Mutating a nanobody against an aminomethyltransferase C-terminal domain

The target is an aminomethyltransferase C-terminal domain-containing protein from Bacteroidota.

Target sequence: MPANLPFTKDFTARPILEAQKSAGPSRKLVGFEMIDKGIARHDYEICDKDGNPIGKVTSGTQAPSLGKAIGLGYVQTAFTVIDTEIFIKVRNSLLKAKVVKVPFA

Starting nanobody, numbered sequentially along the chain: EVQLVESGGGLVQAGGSLGLSCSASGLTSIILLWGWYRQAPGKQREFVARIYLEGNTEYADTVKGRFTISRDNAKNTVYLQMNSLKPEDTAVYYCSSIDDNLRGYWGQGTLVTVSS

Co-folded model of the target and the binder:
Amino acid sequence: MPANLPFTKDFTARPILEAQKSAGPSRKLVGFEMIDKGIARHDYEICDKDGNPIGKVTSGTQAPSLGKAIGLGYVQTAFTVIDTEIFIKVRNSLLKAKVVKVPFA
Amino acid sequence: EVQLVESGGGLVQAGGSLGLSCSASGLTSIILLWGWYRQAPGKQREFVARIYLEGNTEYADTVKGRFTISRDNAKNTVYLQMNSLKPEDTAVYYCSSIDDNLRGYWGQGTLVTVSS
Repeated sequence: MPANLPFTKDFTARPILEAQKSAGPSRKLVGFEMIDKGIARHDYEICDKDGNPIGKVTSGTQAPSLGKAIGLGYVQTAFTVIDTEIFIKVRNSLLKAKVVKVPFA
Repeated sequence: EVQLVESGGGLVQAGGSLGLSCSASGLTSIILLWGWYRQAPGKQREFVARIYLEGNTEYADTVKGRFTISRDNAKNTVYLQMNSLKPEDTAVYYCSSIDDNLRGYWGQGTLVTVSS
């Protein structure tokens, strides 16, 4: 059995393990404002700038009092910092959005 | 000024049921997310349930299958139906909301006591 290989791989694969932890079940609910024009809908995929999946939209609507579309969604923990750019996948397009502060998330 | 007011708390025996409600007044905006949280004495507040504008719901594992969250948008009201109650469900229950300006509001809380 390869008892030593997994431990050696764990030490040499720390950046991959950190990325896997960020990509795994560790997701947090964030709010976002749309920068590109469009409305995020429930179940739309959230991606990073390269189109890699990082989360999903839970709700979105036009916010007349803010003059922009907004939403809520779960994203990997690494993408939860305020002002982080995230991308809402709409068919073949990535629409830029920005993480904003949401109470209770 | 937006105010959230919970009602329906009280004393109930283990195995029983209780319905909570929370109404918002002073709203001029759409509620994107309603939530219920609870806090037992000396413990940290914990998530119980939430319901989004489109009606999708999420539950804490400890209440899944026993509690049901629902919302009535015309009345600006959220509900929590609690069935099969256990002494461990004893807590002050708080409703919360996030409006379409991403502003958050908390209610004052309602006490639920489940006796064994």

All structures and binding effects described here come from computation, and none has been measured.

The first variant combines E54Q and L102Q, yielding a binder predicted to grip the target less firmly than the starting design, our initial reference. In CDR2, E54 lies against target H42 and hydrogen-bonds to its backbone, whereas Q54 bonds to the backbone of target G60. In CDR3, L102 rests on target I70, whereas Q102 meets target V100 and bonds to the backbone of target G71. Binder D100 also gains contact with target A63, while binder I98 loses target V102. A polar amide may be a poor substitute for leucine among these hydrophobic residues, but the effects of the two mutations cannot be separated. Neither is kept.

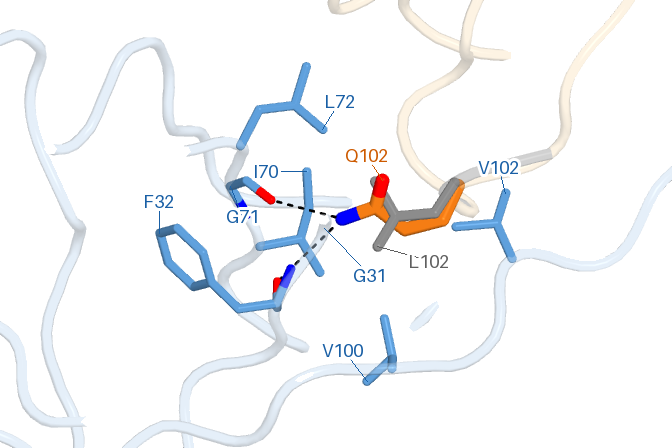
L102Q near target I70, G71 and V100, with the old side chain in gray, the new one in orange and target residues in blue. Each close-up shows one of several predicted models, with close polar atoms joined by dashes; the description keeps to bonds found in a majority of the models.

N101Y with G104D produces much looser predicted binding than the reference. Binder N101 hydrogen-bonds to target S65 and leans on target L66, while binder G104 only grazes target P103 and F104. The variant cannot be placed reliably on the target, so its contacts are unknown. A bulky ring at 101 or a new charge near a nonpolar patch could each be responsible.

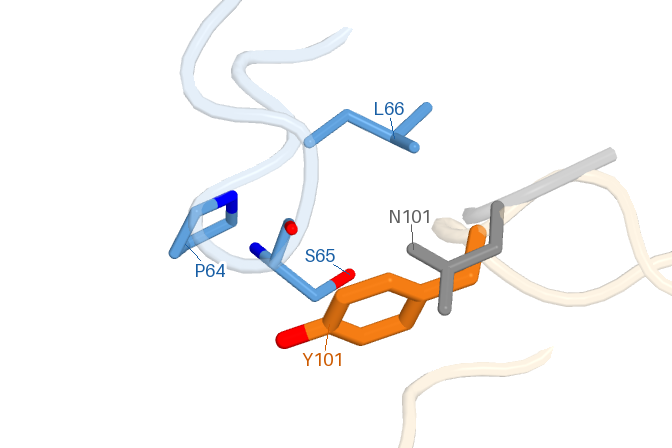
N101Y overlaid on the reference pose, with target P64, S65 and L66.

Applied to the reference, L32R with S96L is predicted to strongly disfavor binding. L32, in CDR1, sits against target T61 and L72, and S96, in CDR3, against target F104. No dependable pose emerges after the change. Both mutations add bulk at existing contacts, and arginine also brings charge toward a leucine, so crowding and charge burial are plausible costs.

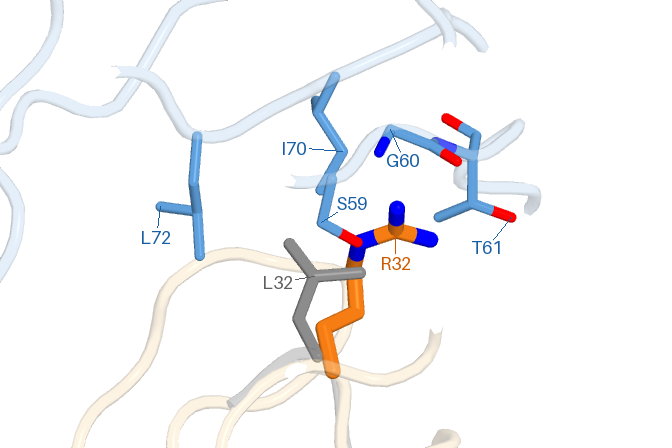
L32R overlaid on the reference pose, with target T61, I70 and L72.

L32Y alone yields a binder expected to hold the target far less firmly than the reference. The leucine's fit against target T61 and L72 gives way to an uncertain binding arrangement. Here position 32 is solely responsible, which suggests that the site suits a medium aliphatic side chain better than a large ring with a polar tip.

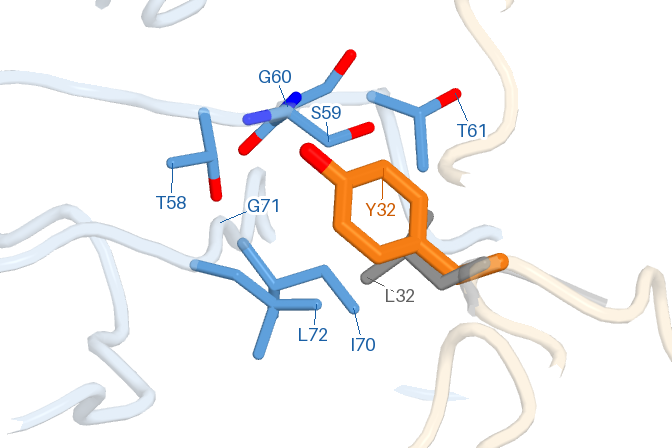
L32Y overlaid on the reference pose, with target S59, T61, I70 and L72.

R50G with Y52R produces much looser modelled binding than the reference. In CDR2, R50 hydrogen-bonds to target Y74, and Y52 spreads over target L29, T58, S59 and L72. The variant has no well-defined pose. Glycine removes the bonding side chain, and arginine replaces a broad ring with a flexible, charged group; either could matter.

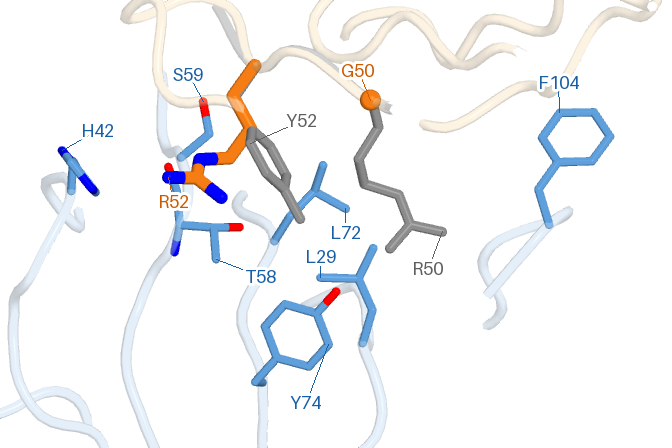
R50G and Y52R overlaid on the reference pose, with target L29, T58, L72 and Y74.

Applied to the reference, D100P is binding-neutral in the prediction. D100, in CDR3, only brushes target T61, A63, P64, S65, L66 and I70, and proline makes similarly faint contact with target T61, A63 and I70. Nearby, binder I98 trades target V102 for P103. Position 100 appears tolerant because it contributes little to the interface. The starting design remains the reference.

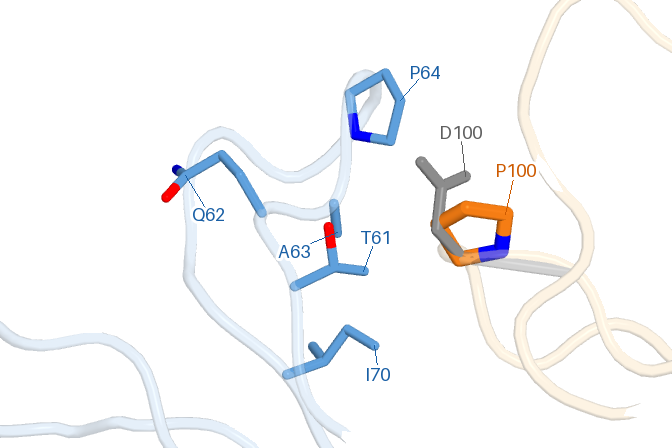
D100P with target T61, A63 and I70, the old binder overlaid on the new pose.

L32I with N101Q yields a binder predicted to grip the target more firmly than the reference. In CDR1, I32 keeps the contact with target L72 but gives up target T61. In CDR3, Q101 preserves the hydrogen bond to target S65 and the contact with target L66. CDR2 adjusts as well: E54 leaves target H42 to bond with the backbone of target G60, and binder N56 gains a hydrogen bond to target H42. These conservative mutations may refine shape while preserving chemistry, though neither can be credited alone. This variant becomes the reference.

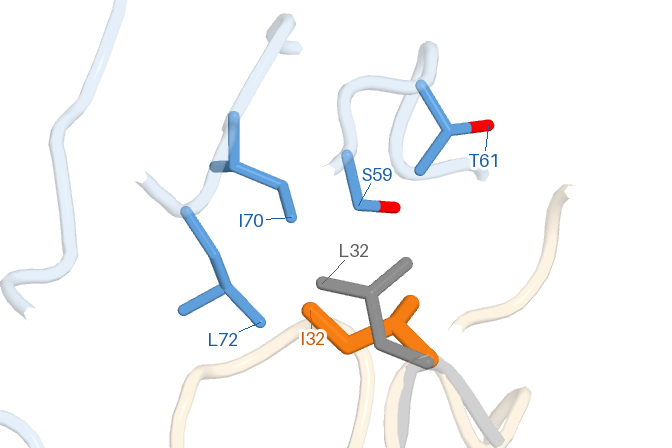
L32I with target S59, T61, I70 and L72.

Y52F produces looser predicted binding than the new reference. Phenylalanine retains the tyrosine's contacts with target T58, S59 and L72 and adds target L29, while binder E54 regains contact with target H42. The only chemical difference is the missing hydroxyl, and the contacts do not explain the decline.

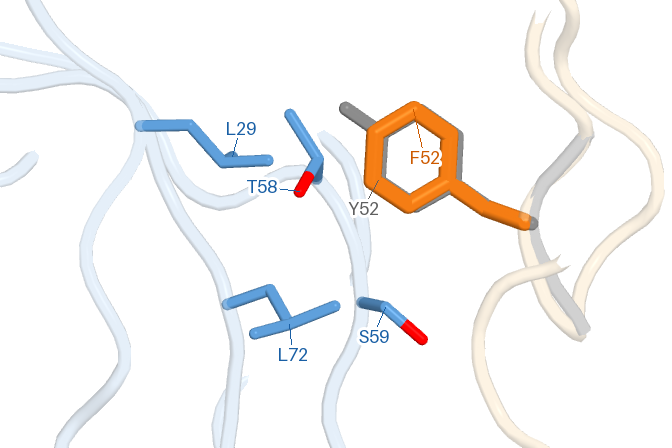
Y52F with target L29, T58, S59 and L72, the old binder overlaid on the new pose.

Applied to the reference, R50Y strongly disfavors computed binding. The arginine that hydrogen-bonds to target Y74 is gone, and no trustworthy pose shows what tyrosine does instead. In this sequence context, a rigid ring may be unable to settle where the flexible arginine does.

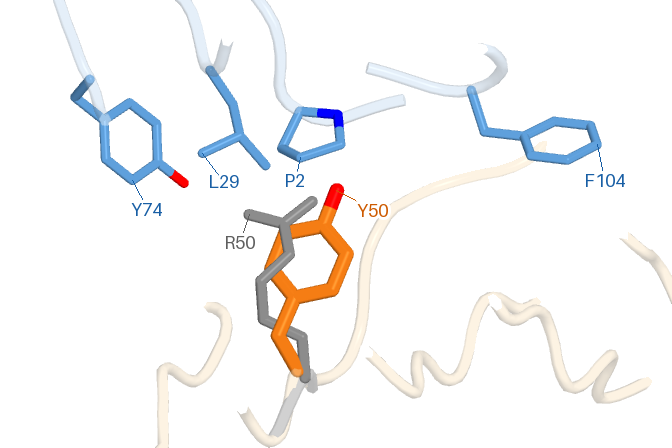
R50Y overlaid on the reference pose, with target L29, Y74 and F104.

E54Y yields a binder modelled as gripping far less firmly than the reference. There, binder E54 lies against target S59 and hydrogen-bonds to both it and the backbone of target G60. The variant's position on the target is unresolved. A large ring may fit poorly along this polar edge, or the negative charge, also removed in the E54Q variant, may be useful.

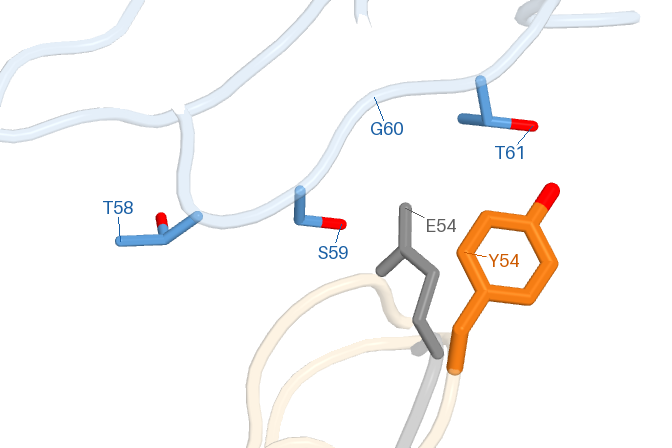
E54Y overlaid on the reference pose, with target T58, S59, G60 and T61.

Y52R with S97E produces much looser predicted binding than the reference. Binder Y52 covers target T58, S59 and L72, whereas S97, in CDR3, scarcely reaches target F104. The variant finds no convincing pose. Y52R has now appeared in two strongly disfavored variants, which casts suspicion on it, although both carry another mutation.

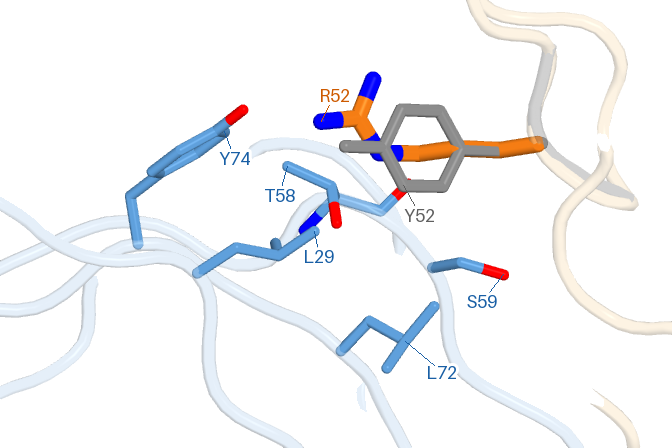
Y52R overlaid on the reference pose, with target L29, T58, S59 and L72.

Applied to the reference, I32A is expected to disfavor binding heavily. Binder I32 rests on target L72, and with alanine there the complex cannot be modelled with confidence. A methyl group is probably too short to maintain that contact. Taken with L32Y, this suggests a narrow size range at position 32.

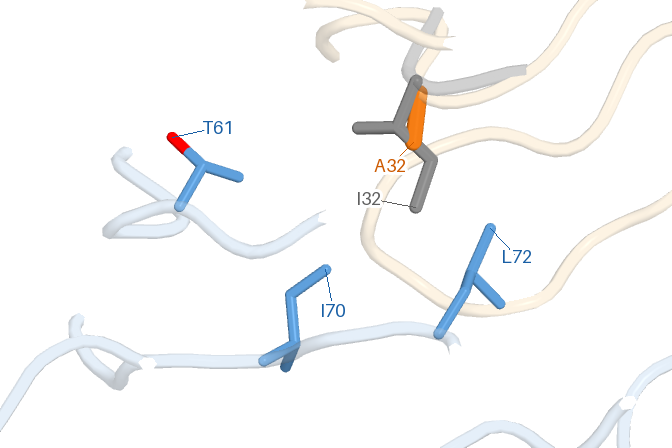
I32A overlaid on the reference pose, with target T61, I70 and L72.

T28G with Y52D yields a binder predicted to hold on far less firmly than the reference. Position 28, in CDR1, has no lasting contact with the target before or after. The binder adopts a different pose, in which D52 hydrogen-bonds to target Y74 and the former ring contacts with target T58, S59 and L72 are gone. Losing that ring is the likelier cause, though glycine could also loosen CDR1.

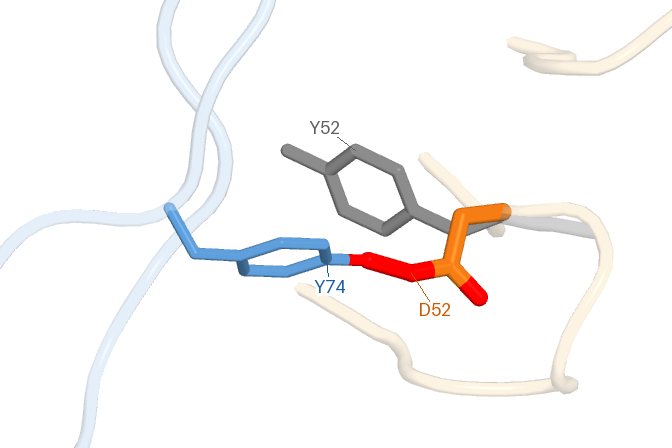
Y52D with target Y74, the old binder overlaid on the new pose.

Y52Q alone produces much looser computed binding than the reference. The ring that covers target T58, S59 and L72 is removed, and no reliable pose remains. Glutamine is neutral, so unwanted charge cannot be the whole explanation at position 52. The site seems to need a flat aromatic surface.

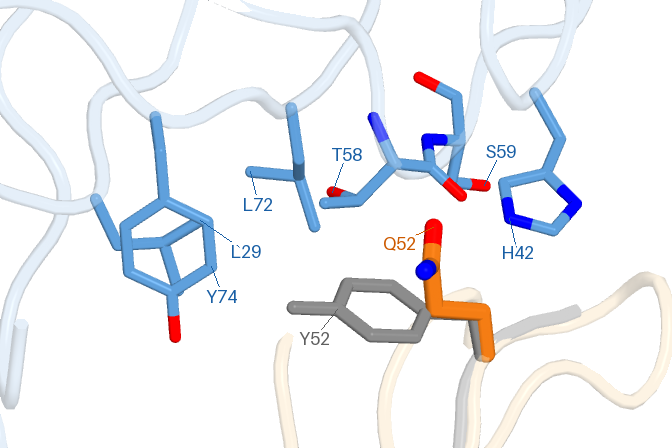
Y52Q overlaid on the reference pose, with target L29, T58, S59 and L72.

Applied to the reference, which still carries only L32I and N101Q, I98F is predicted to favor binding. In CDR3, I98 touches target V102, whereas F98 reaches target L72, K101, P103 and F104. The pose shifts: binder L102 gains target L66 and V100, and binder Q101 no longer leans on target L66. The larger ring appears to bridge the target's L72 strand and its C-terminal tail, covering more nonpolar surface. I98F joins the reference.

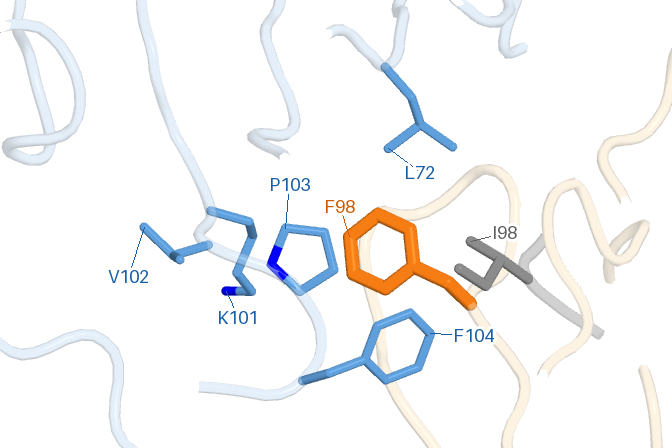
I98F with target L72, K101, V102, P103 and F104.

I32L with G104S yields a binder expected to grip far less firmly than this reference. Binder I32 contacts target L72, binder G104 has no persistent contact, and the variant cannot be positioned with any certainty. Leucine is accommodated at 32 in the starting design, so the contacts offer no clear explanation. The shifted pose may prefer isoleucine, or CDR3 may need the backbone freedom of glycine. Neither mutation is kept.

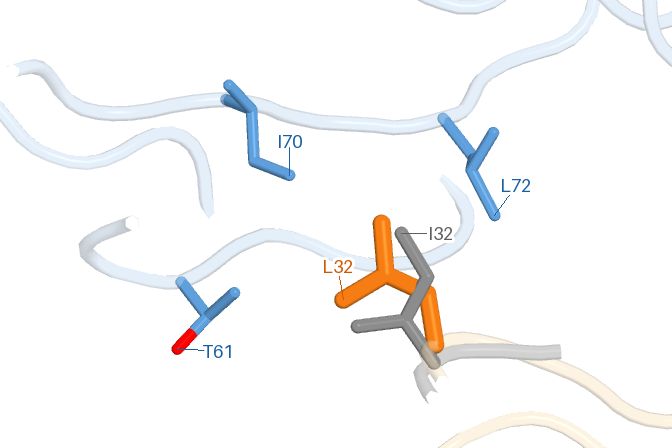
I32L overlaid on the reference pose, with target T61, I70 and L72.

R50Y with Y52F produces tighter predicted binding than the reference. Binder R50 touches target L29 and hydrogen-bonds to target Y74; Y50 keeps L29, gives up the bond and reaches target F104. Binder F52 covers target L29, T58, S59 and L72 just as the tyrosine does, while binder E54 loses its contacts with target S59 and G60. Both mutations are kept, although each is unfavorable alone in the earlier reference. The pose shift that comes with I98F may let Y50 join the nonpolar cluster, or the two CDR2 rings may fit best together. These variants do not distinguish the possibilities, but they show that a mutation's effect depends on its context.

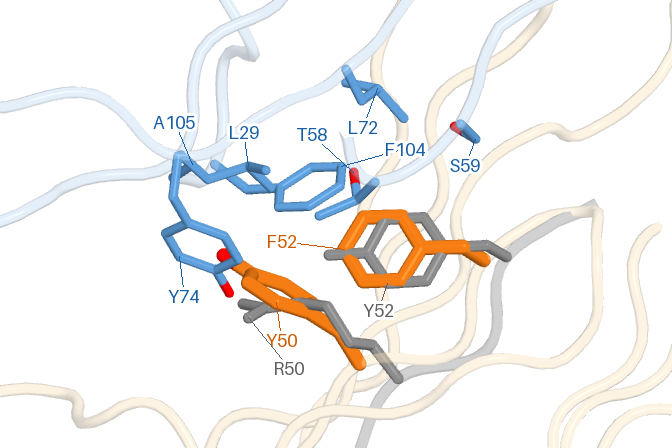
R50Y and Y52F with target L29, T58, S59, L72, Y74 and F104.

This last variant is the best design overall. It carries L32I, R50Y, Y52F, I98F and N101Q, has a confidently modelled interface, and is predicted to bind far better than the start.

Final sequence: EVQLVESGGGLVQAGGSLGLSCSASGLTSIIILWGWYRQAPGKQREFVAYIFLEGNTEYADTVKGRFTISRDNAKNTVYLQMNSLKPEDTAVYYCSSFDDQLRGYWGQGTLVTVSS

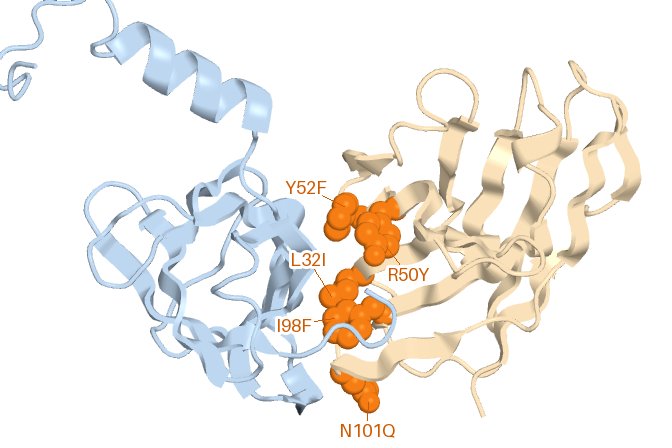
The whole final complex, with the target in pale blue, the binder in pale orange and side chains that differ from the start as orange spheres.

The predictions favor a binder that covers the target's nonpolar surface around L29, L72 and F104 with aromatic and aliphatic side chains. Target L72 is met by binder I32, L33, F52 and F98, and target F104 by binder L33, Y37, Y50, S96, F98 and W106. Binder position 32 does best with a medium, branched aliphatic residue, 52 with an aromatic ring, and 98 with phenylalanine. Tyrosine at 50 is favored only in the variant that also has F52 and F98.

Around this core, the favored design keeps binder L102 against target E33, L66, I70 and V100, and binder E58 against target Y74. Polar anchors come from binder N56, which hydrogen-bonds to target H42 and the backbone of target T58, and from framework Y37, which bonds to the backbone of target F104. Binder position 100 tolerates proline in the starting design. The predictions argue against much smaller or larger residues at 32, nonaromatic polar or charged residues at 52, and tyrosine at 54. Replacing binder L102 or G104 also looks risky, though that evidence comes only from paired mutations.